A tryptophan sits at the heart of this site on a GNAT family acetyltransferase from Peptostreptococcaceae. The binder's first helix rests against it, while the loop leading into that helix hydrogen-bonds to its backbone.

Target sequence: MFKIKHFNDLTVEEFYEIAKARYEVFACEQHIFEENDFDDTDKVSYHVFSYDNDKIVAYLRIIPKEFSYYENTGIGRVLVLKEYRRSGLAKKMVYFAIDFITEILKEDSISLSAQEYISSLYEKCGFIAVSDVYLEVGIPHVEMEYNKFRDIKVLMEKNNPSEYPKFDLPEGFSLVKYKDGYEKDWAKIQTDLEQFESIDEALKCFKDTFLDVTDDVYKKCFFIQNKDGKNIATASIWNGNHFGKTLQRIHWVAVSKEYQGLGLAKSLVSAALDVFNELGFKDYIYLTSQVSSYKALNIYSKFGFIPYTDKMPINWDMDEKEFEKETKYAWKQINLLSKKK

Starting minibinder, 92 residues: GSSSLYFNDNRDQIRQMRKFMRVKPLVKERLKRNGDDPDDDGDGDDDDHEGDDPVSKRLRKLLRQLREAASAEDPNAEKLRRKILQILRKNE

This is the structural model for those sequences.
Amino acid sequence: MFKIKHFNDLTVEEFYEIAKARYEVFACEQHIFEENDFDDTDKVSYHVFSYDNDKIVAYLRIIPKEFSYYENTGIGRVLVLKEYRRSGLAKKMVYFAIDFITEILKEDSISLSAQEYISSLYEKCGFIAVSDVYLEVGIPHVEMEYNKFRDIKVLMEKNNPSEYPKFDLPEGFSLVKYKDGYEKDWAKIQTDLEQFESIDEALKCFKDTFLDVTDDVYKKCFFIQNKDGKNIATASIWNGNHFGKTLQRIHWVAVSKEYQGLGLAKSLVSAALDVFNELGFKDYIYLTSQVSSYKALNIYSKFGFIPYTDKMPINWDMDEKEFEKETKYAWKQINLLSKKK
Amino acid sequence: GSSSLYFNDNRDQIRQMRKFMRVKPLVKERLKRNGDDPDDDGDGDDDDHEGDDPVSKRLRKLLRQLREAASAEDPNAEKLRRKILQILRKNE
């Protein structure tokens, strides 16, 4: 069972046992003598520790963001006594620290410098390497970050919509425009991807947003069909008003689960841009998405869509004061998730 | 393992359309109670509504405008929704 106390709340006996554990591991075992292991950072930190028979056997410190070497809350001095290693104790302790930092301190990001050989431990806890390997006291290290997942809304724009790569459909598939009755397939595709609670709700949405609106659904909504003529993917050009005027966006893009991973998404985006240009739109095109769609965002970027990071868009469900910070965090997450394999 | 690919932010769009879909039947019930056609959603020519009372004509126009605004995530959608609800409350 882990305890956590700010330095000011430690007893003399607790700090004594912390000091013994740190001396045993960092000095006696690892021979780190070039710098004093104890610094004034201890006095502003939270100390996480676990006892076995009145002896501290696992420890780390949490360095508050405002005192951290990093821009984020830090973790340092991570140890487990030799006899207690390879029992999952270190992983449990790191999870305990993450939970305290994210749920009690309300901080989304955590930084640490890991000895390279143990970096896989932190990777299993959700940390991602953010530096090359470097030497610290002659030992290889890597800087790592944990970033709490937050599915923040993002926007991408393309200012030259007539210039884009073309991606042919894979063999066995064809592109068709909306025809009466296809809304049933649209509703099933979207609902199977959990966008609606029911097919009936999806049908009503299609009717109220496409069929009964002045936009020409027969020109703006299209599908990919398989060999049997079944509609298995869809995309649309769609009105949007995030910039104080009506613009077109790529929207309602969906590929049935069974047909994902076949390159159909690139064909849909290429086709959407074809439709945009055939309809004679002269302004830029955009799309709205979220962090969880990072794979799709990578696809959009291949067509020249770039992150929008300027002023908060109109009708954006976010505190305007937080927009710059939230957008930066969103694209950091997207970039890191895109490098993860 | 299944890995679903999500493309767009549909949640805000769907939320706007749900707000529209909650208002639509209130307007249709008011039109039906007043003896007007509840299935006419105002997509047609204004001449299609000759003979409707002024409140019914206004509600049809506002409902059409709300649908278009919600579909485009136009910030005026909330203003239009509130106006419709005010008219419905005033003319219960």
């Amino acid at each position: 069972m882990f305890k956590i106390k700010h330095f000011n709340d430690l007893t003399v006996e607790e700090f004594y046992e912390i000091a013994k554990a740190r001396y045993e591991v960092f000095a006696c075992e690892q021979h780190i003598f070039e710098e004093n292991d104890f610094d004034d950072t201890d006095k502003v930190s939270y100390h996480v520790f676990s006892y076995d028979n009145d002896k501290i056997v696992a420890y780390l410190r949490i360095i508050p963001k405002e005192f951290s070497y990093y821009e984020n809350t830090g973790i340092g001095r991570v140890l487990v006594l030799k006899e207690y290693r390879r029992s999952g104790l270190a992983k449990k302790m790191v999870y305990f620290a993450i939970d305290f930092i994210t749920e009690i301190l309300k901080e989304d990001s955590i930084s640490l410098s890991a000895q390279e050989y143990i970096s896989s431990l932190y990777e299993k806890c959700g940390f991602i390497a953010v530096s090359d390997v470097y030497l610290e006291v002659g030992i290889p290290h890597v800087e790592m970050e944990y970033n709490k997942f937050r599915d923040i809304k993002v926007l991408m724009e393309k200012n030259n919509p007539s210039e884009y790569p073309k991606f042919d459909l894979p063999e066995g598939f064809s592109l068709v425009k909306y025809k009466d009755g296809y809304e049933k397939d649209w509703a099933k595709i979207q609902t199977d991807l959990e966008q609606f609670e029911s097919i009936d709700e999806a049908l009503k949405c299609f009717k109220d947003t496409f069929l009964d609106v002045t936009d020409d659904v027969y020109k703006k909504c299209f599908f990919i069909q398989n060999k049997d003529g079944k509609n298995i993917a869809t995309a649309s050009i769609w009105n949007g008003n995030h910039f104080g005027k009506t613009l077109q966006r790529i929207h309602w893009v969906a590929v049935s689960k069974e047909y994902q991973g076949l390159g159909l998404a690139k064909s849909l985006v290429s086709a959407a841009l074809d439709v945009f240009n055939e309809l004679g739109f002269k302004d830029y095109i955009y799309l709205t998405s979220q962090v969880s769609s990072y794979k799709a965002l990578n696809i959009y970027s291949k067509f020249g869509f770039i992150p929008y990071t300027d002023k908060m868009p109109i009708n954006w469900d976010m505190d305007e004061k937080e927009f710059e910070k939230e957008t930066k965090y969103a694209w950091k997450q997207i970039n890191l998730l895109s490098k993860k394999k | 393992g299944s890995s679903s690919l999500y493309f767009n932010d549909n949640r805000d769009q769907i939320r706007q359309m749900r707000k529209f879909m909650r208002v639509k039947p209130l307007v249709k019930e008011r039109l039906k109670r007043n003896g007007d056609d509840p299935d006419d959603d105002g997509d047609g020519d204004d001449d299609d509504h000759e003979g409707d009372d002024p409140v019914s004509k206004r509600l049809r126009k506002l409902l059409r405008q709300l649908r278009e605004a919600a579909s485009a995530e136009d910030p005026n959608a909330e203003k239009l929704r509130r106006k419709i609800l005010q008219i419905l409350r005033k003319n219960e």

Nothing here is measured experimentally: both the structures and the effects on binding are computational predictions.

That tryptophan is Trp252. All target residues discussed are numbered above 150, so lower numbers belong to the binder. Each mutant is built on the best design so far, the incumbent, and compared with it.

## Mutant 1: F7Y + D36L + E73Y

F7Y + D36L + E73Y is predicted to improve binding. Tyr7 keeps the phenylalanine's nonpolar contacts with target Val253, Ala265 and Ala296, though not Ala254 or Val255. Tyr73 trades a salt bridge to target Arg249 for packing against Arg249 and Asn315, and position 36 has no lasting target contact before or after. No single replacement can take the credit, and all three carry forward.

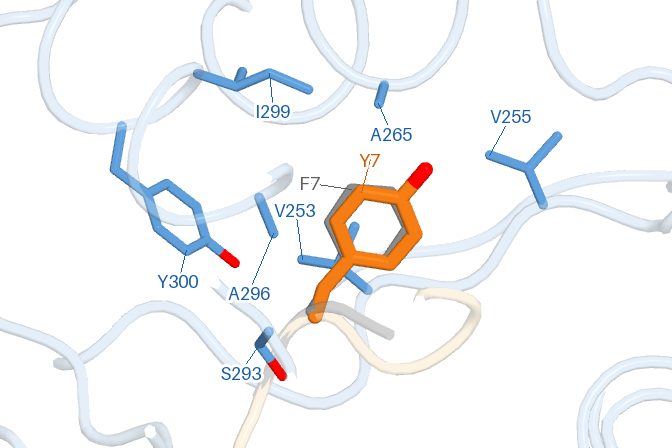
F7Y, with the old side chain gray, the new one orange, and target residues including Val253, Ala265 and Ala296 blue. These views use one predicted model apiece and draw its polar contacts as dashes; the discussion ignores those that don't recur across predictions.

## Mutant 2: S4E + Y7R + D12N

S4E + Y7R + D12N is predicted to impair binding severely, so the incumbent stays. The mutant cannot be placed reliably on the target. Previously, Ser4 touched target Lys295 and Asp12 paired with Lys153. Putting a charge into Tyr7's nonpolar pocket is a plausible cause, although losing the salt bridge may contribute.

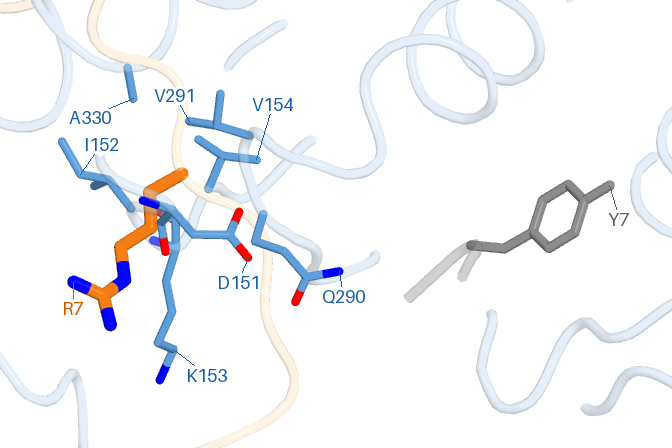
Y7R laid onto the earlier design's pose, with target Asp151, Lys153 and Gln290.

## Mutant 3: L5Y + A72N

With L5Y + A72N, binding is predicted to improve. Where Leu5 leaned on target Leu193, Tyr5 lies against Ser293, Lys295 and Ala296 and hydrogen-bonds to their backbone, a role suited to a ring with a hydroxyl. Asn72 gains a hydrogen bond to target Asn239 but loses the backbone bond to Asn241. Both replacements enter the incumbent.

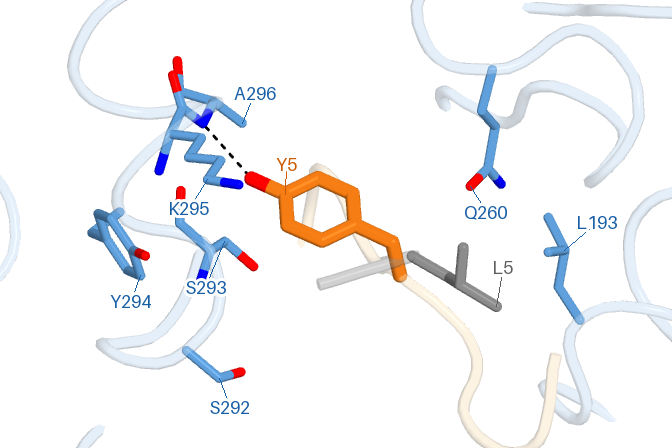
L5Y with target Leu193, Ser293, Lys295 and Ala296.

## Mutant 4: Y5F + M17D + E68K

Y5F + M17D + E68K is predicted to impair binding greatly and is dropped. No dependable pose emerges, leaving the old contacts as the only guide. Phe5 lacks the hydroxyl that bonded to the target backbone, while Asp17 puts a negative charge where methionine met Cys205 and the acidic Asp208. Either could be costly; Glu68 only grazed target Val213.

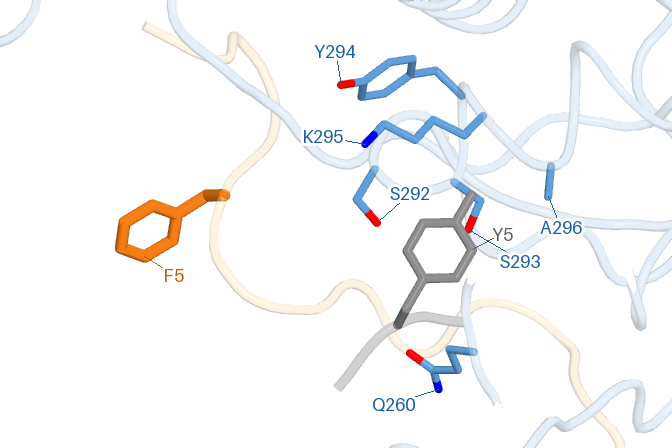
Y5F superimposed on the earlier pose, with target Ser293, Lys295 and Ala296.

## Mutant 5: I14L + M17I

The pair I14L + M17I is predicted to impair binding sharply. Ile14 nestled against target Gln195, Phe196 and Trp252, and Met17 against Cys205 and Asp208, but the mutant has no trustworthy placement. Both side chains remain hydrophobic, which suggests that branching or reach matters at one or both positions. The incumbent stands.

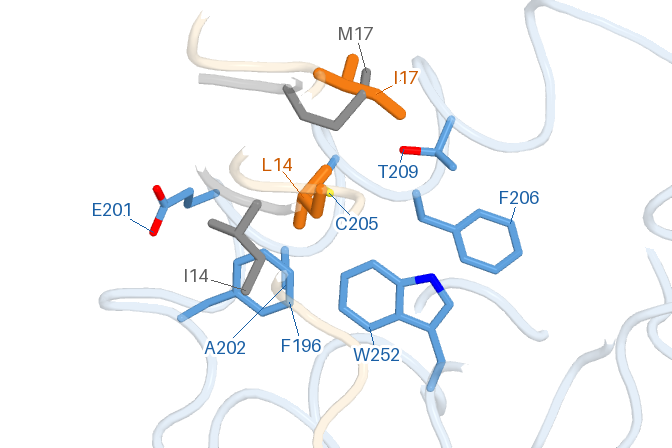
I14L + M17I overlaid on the earlier pose, with target Phe196, Cys205 and Trp252.

## Mutant 6: N8R + Y73S

A large impairment of binding is predicted for N8R + Y73S, and neither replacement is kept. The bound arrangement is uncertain. Asn8 hydrogen-bonded to target Tyr300 and the backbone of Trp252 and Val253, a compact network that a long arginine probably cannot reproduce. Ser73 also gives up the ring that lay against His242 and Asn315.

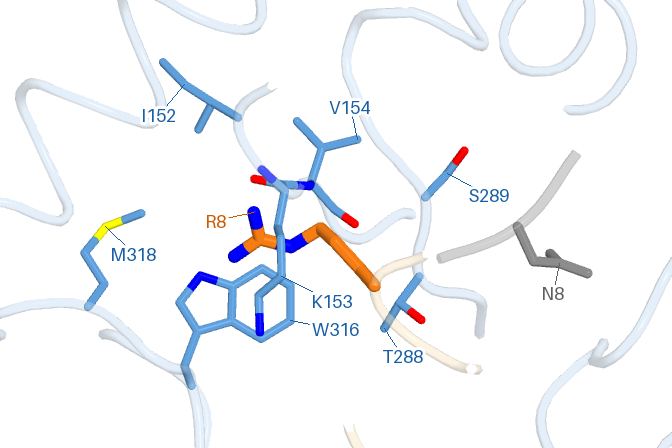
N8R laid onto the earlier pose, with target Lys153, Thr288 and Trp316.

## Mutant 7: F20M + E68W

F20M + E68W is predicted to impair binding heavily, leaving the incumbent in place. No convincing complex is modelled. Phe20 rested on target Asp208, and Glu68 hardly reached Val213. A bulky tryptophan might crowd that edge, but these sparse contacts do not explain so large an effect.

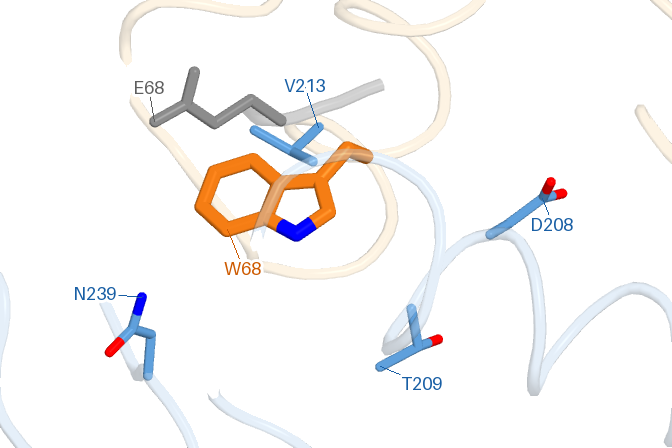
E68W with target Asp208, Thr209, Val213 and Asn239.

## Mutant 8: Y6L + D74N + P75V

Together, Y6L + D74N + P75V are predicted to impair binding markedly and are discarded. Leu6 still touches target Gln195 but loses the tyrosine's packing and hydrogen bond with Leu193, which Ser4 also releases. Val75 shifts from target Asn241 and Ile314 to Asn315, while position 74 stays marginal. Loosening the loop from Leu193 may be responsible, as may losing the rigid proline.

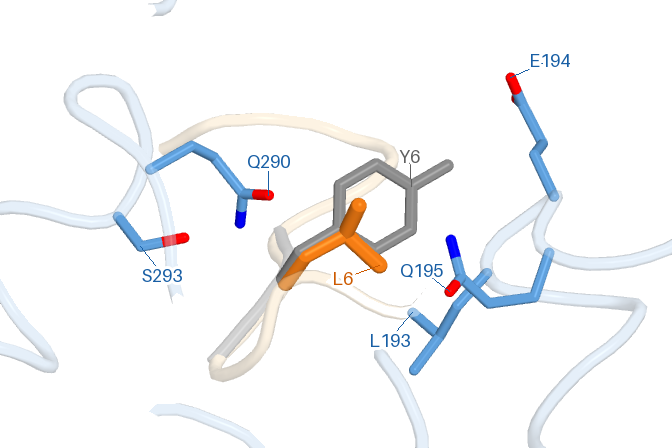
Y6L with target Leu193, Glu194 and Gln195.

## Mutant 9: P25A + E50P + N72A

P25A + E50P + N72A is predicted to improve binding and becomes the incumbent. Returning to Ala72 gives up the hydrogen bond to target Asn239 and restores the backbone bond to Asn241. Binder Arg67 also gains a salt bridge to Asp208. Positions 25 and 50 make no persistent target contact, so any contribution presumably comes through the binder's fold. The reversion hints that Tyr5 was the useful part of mutant 3.

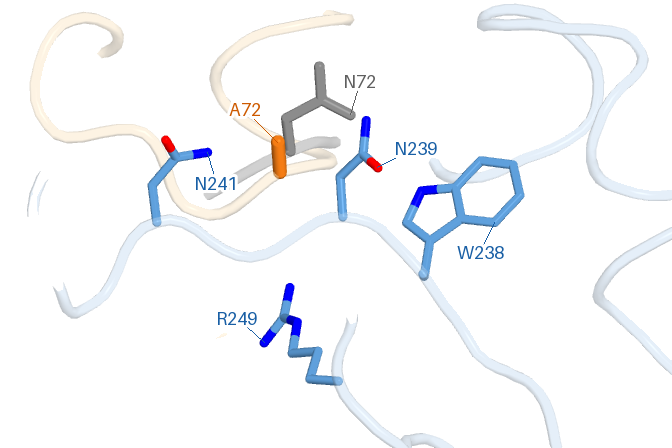
N72A with target Trp238, Asn239, Asn241 and Arg249.

## Mutant 10: Y7L + M21W

Predicted binding is essentially unchanged by Y7L + M21W, so the incumbent holds. Leu7 loses the packing against target Val253, Val255, Ala265 and Ala296. Trp21 keeps methionine's contacts with Lys204 and Cys205, reaches Glu201 and hydrogen-bonds to Asp208. A gain on the helix may offset a loss in the pocket, or both effects may be small.

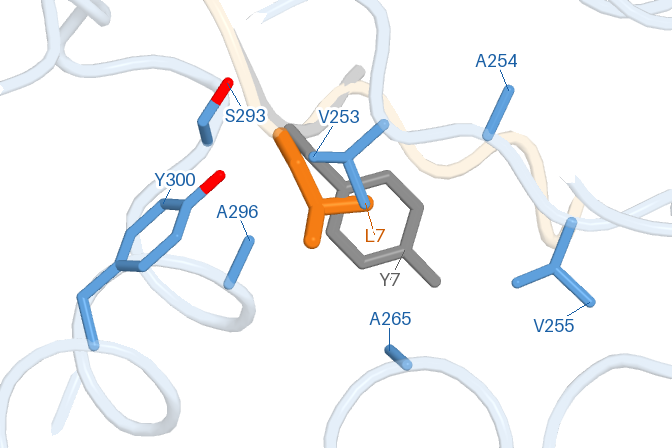
Y7L with target Val253, Val255, Ala265 and Ala296.

## Mutant 11: Y5A + M21I + D74E

Y5A + M21I + D74E is predicted to impair binding strongly and goes no further. Ala5 loses the tyrosine's packing and hydrogen bonds with target Ser293, Lys295 and Ala296. Ile21 keeps Lys204 but not Cys205, and Glu74 only brushes Asn241, against which the aspartate packed. Position 5 loses the most, making it the likeliest cause.

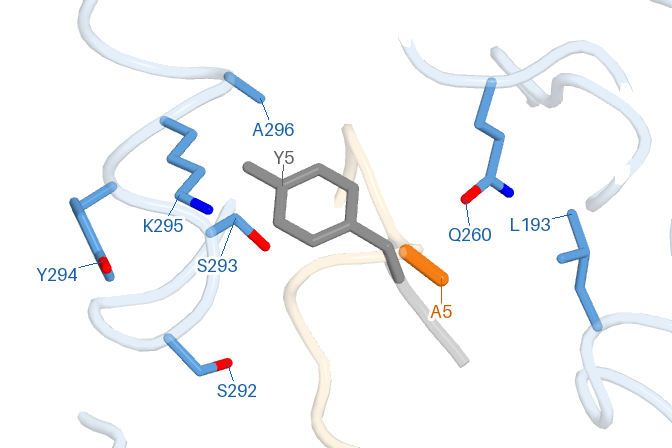
Y5A with target Leu193, Gln260, Ser293 and Lys295.

## Mutant 12: Y5W + Y7M + D74H

Y5W + Y7M + D74H leaves predicted binding about the same and is not adopted. Trp5 lacks the tyrosine's hydrogen bonds but lies against target Ala265 and Lys295. Met7 keeps most of the pocket contacts and also packs against Ile299 and Tyr300, while His74 stays on Asn241. Nonpolar packing may be compensating for the missing bonds.

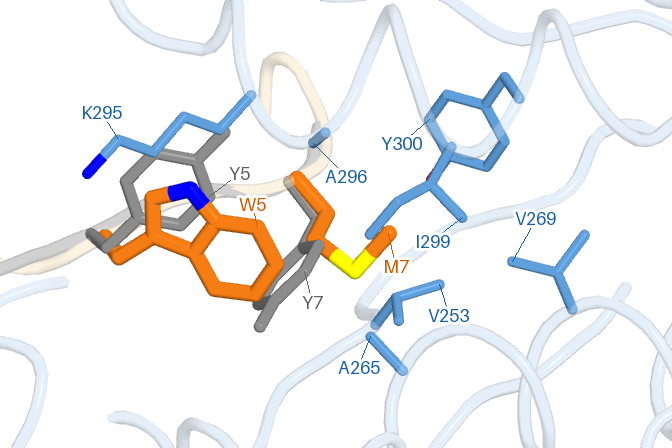
Y5W + Y7M with target Val253, Ala265, Lys295 and Ile299.

## Mutant 13: Y5W + A72V + P75S

For Y5W + A72V + P75S, the prediction is severely impaired binding, and the incumbent remains. Trp5 again loses the hydrogen bonds, Val72 retains Asn239 and the backbone pairing with Asn241, and Ser75 scarcely reaches target Ile314, the proline's partner. Since Trp5 was tolerated in mutant 12, suspicion falls on the other replacements, unless Met7 or His74 masked its cost there.

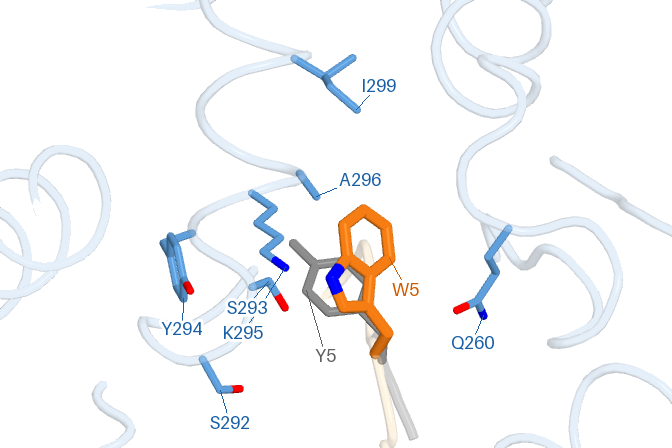
Y5W with target Ser293, Lys295 and Ala296.

## Mutant 14: Y6I + F20Y + R67E

Y6I + F20Y + R67E is predicted to impair binding greatly and is set aside. Like Leu6 earlier, Ile6 loses target Leu193, and Tyr20 comes away from Asp208. Arg67 lay against Asp208, Asp212 and Val213 with a salt bridge to Asp208, whereas Glu67 holds no stable contact, plausibly because this acidic patch repels it.

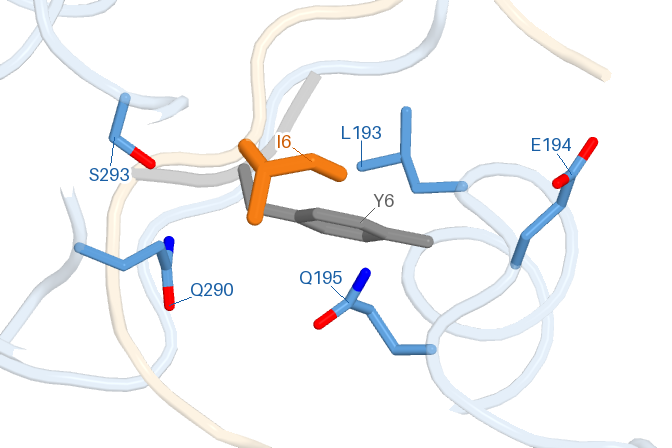
Y6I with target Leu193, Glu194 and Gln195.

## Mutant 15: D12H + Q13E + P75V

Binding is predicted to be badly impaired by D12H + Q13E + P75V, so none is retained. His12 abandons the salt bridge to target Lys153 and touches Asn315. Glu13 turns a hydrogen bond with Arg249 into a salt bridge but loses Trp252, while Val75 keeps Ile314. The new ion pair apparently cannot make up for the other changes.

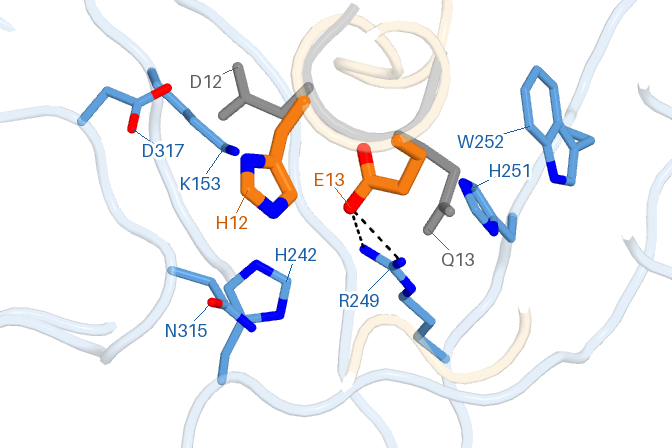
D12H + Q13E with target Lys153, Arg249, Trp252 and Asn315.

## The resulting design

Mutant 9 is the overall best and is predicted to bind far better than the start. It carries L5Y + F7Y + P25A + D36L + E50P + E73Y.

Final sequence: GSSSYYYNDNRDQIRQMRKFMRVKALVKERLKRNGLDPDDDGDGDDDDHPGDDPVSKRLRKLLRQLREAASAYDPNAEKLRRKILQILRKNE

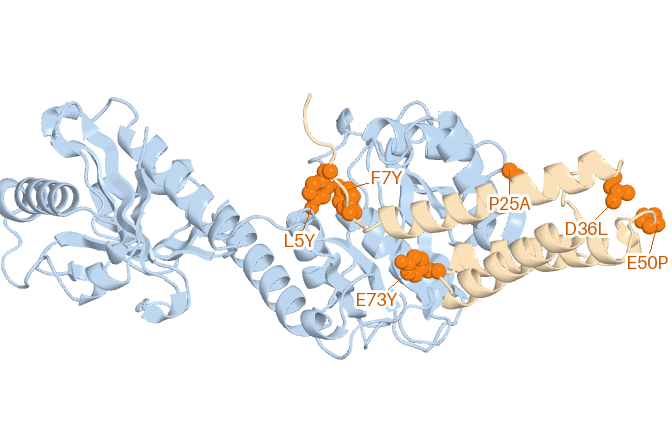
The final complex, with the target pale blue, the binder pale orange and side chains that differ from the start as orange spheres.

## What this target wants

Every mutant combines replacements, so preferences at single positions are inferences. In the binder's N-terminal loop, the predictions favor tyrosines at 5 and 6, which both pack and hydrogen-bond to the target backbone. Position 7 suits a sizeable uncharged side chain facing target Val253, Ala265 and Ala296; methionine and leucine are tolerated in the combinations tried. Position 8 suits a compact asparagine that bonds to the backbone around Trp252.

Along the first helix, the predictions favor Asp12 opposite target Lys153, Gln13 and Ile14 against Trp252, Met17 on Cys205, and Phe20 on Asp208. Further along, they favor a positive Arg67 at the acidic patch, a small Ala72 by Asn241, an aromatic Tyr73 against His242, and Pro75 beside Ile314.

The changes to avoid are those that accompany large predicted losses: arginine at 7 or 8, alanine at 5, aliphatic residues at 6, acids facing target Asp208, and removal of Asp12 or Pro75. Even conservative swaps at 14 and 17 deserve caution, because this surface appears to want a particular shape as well as hydrophobicity.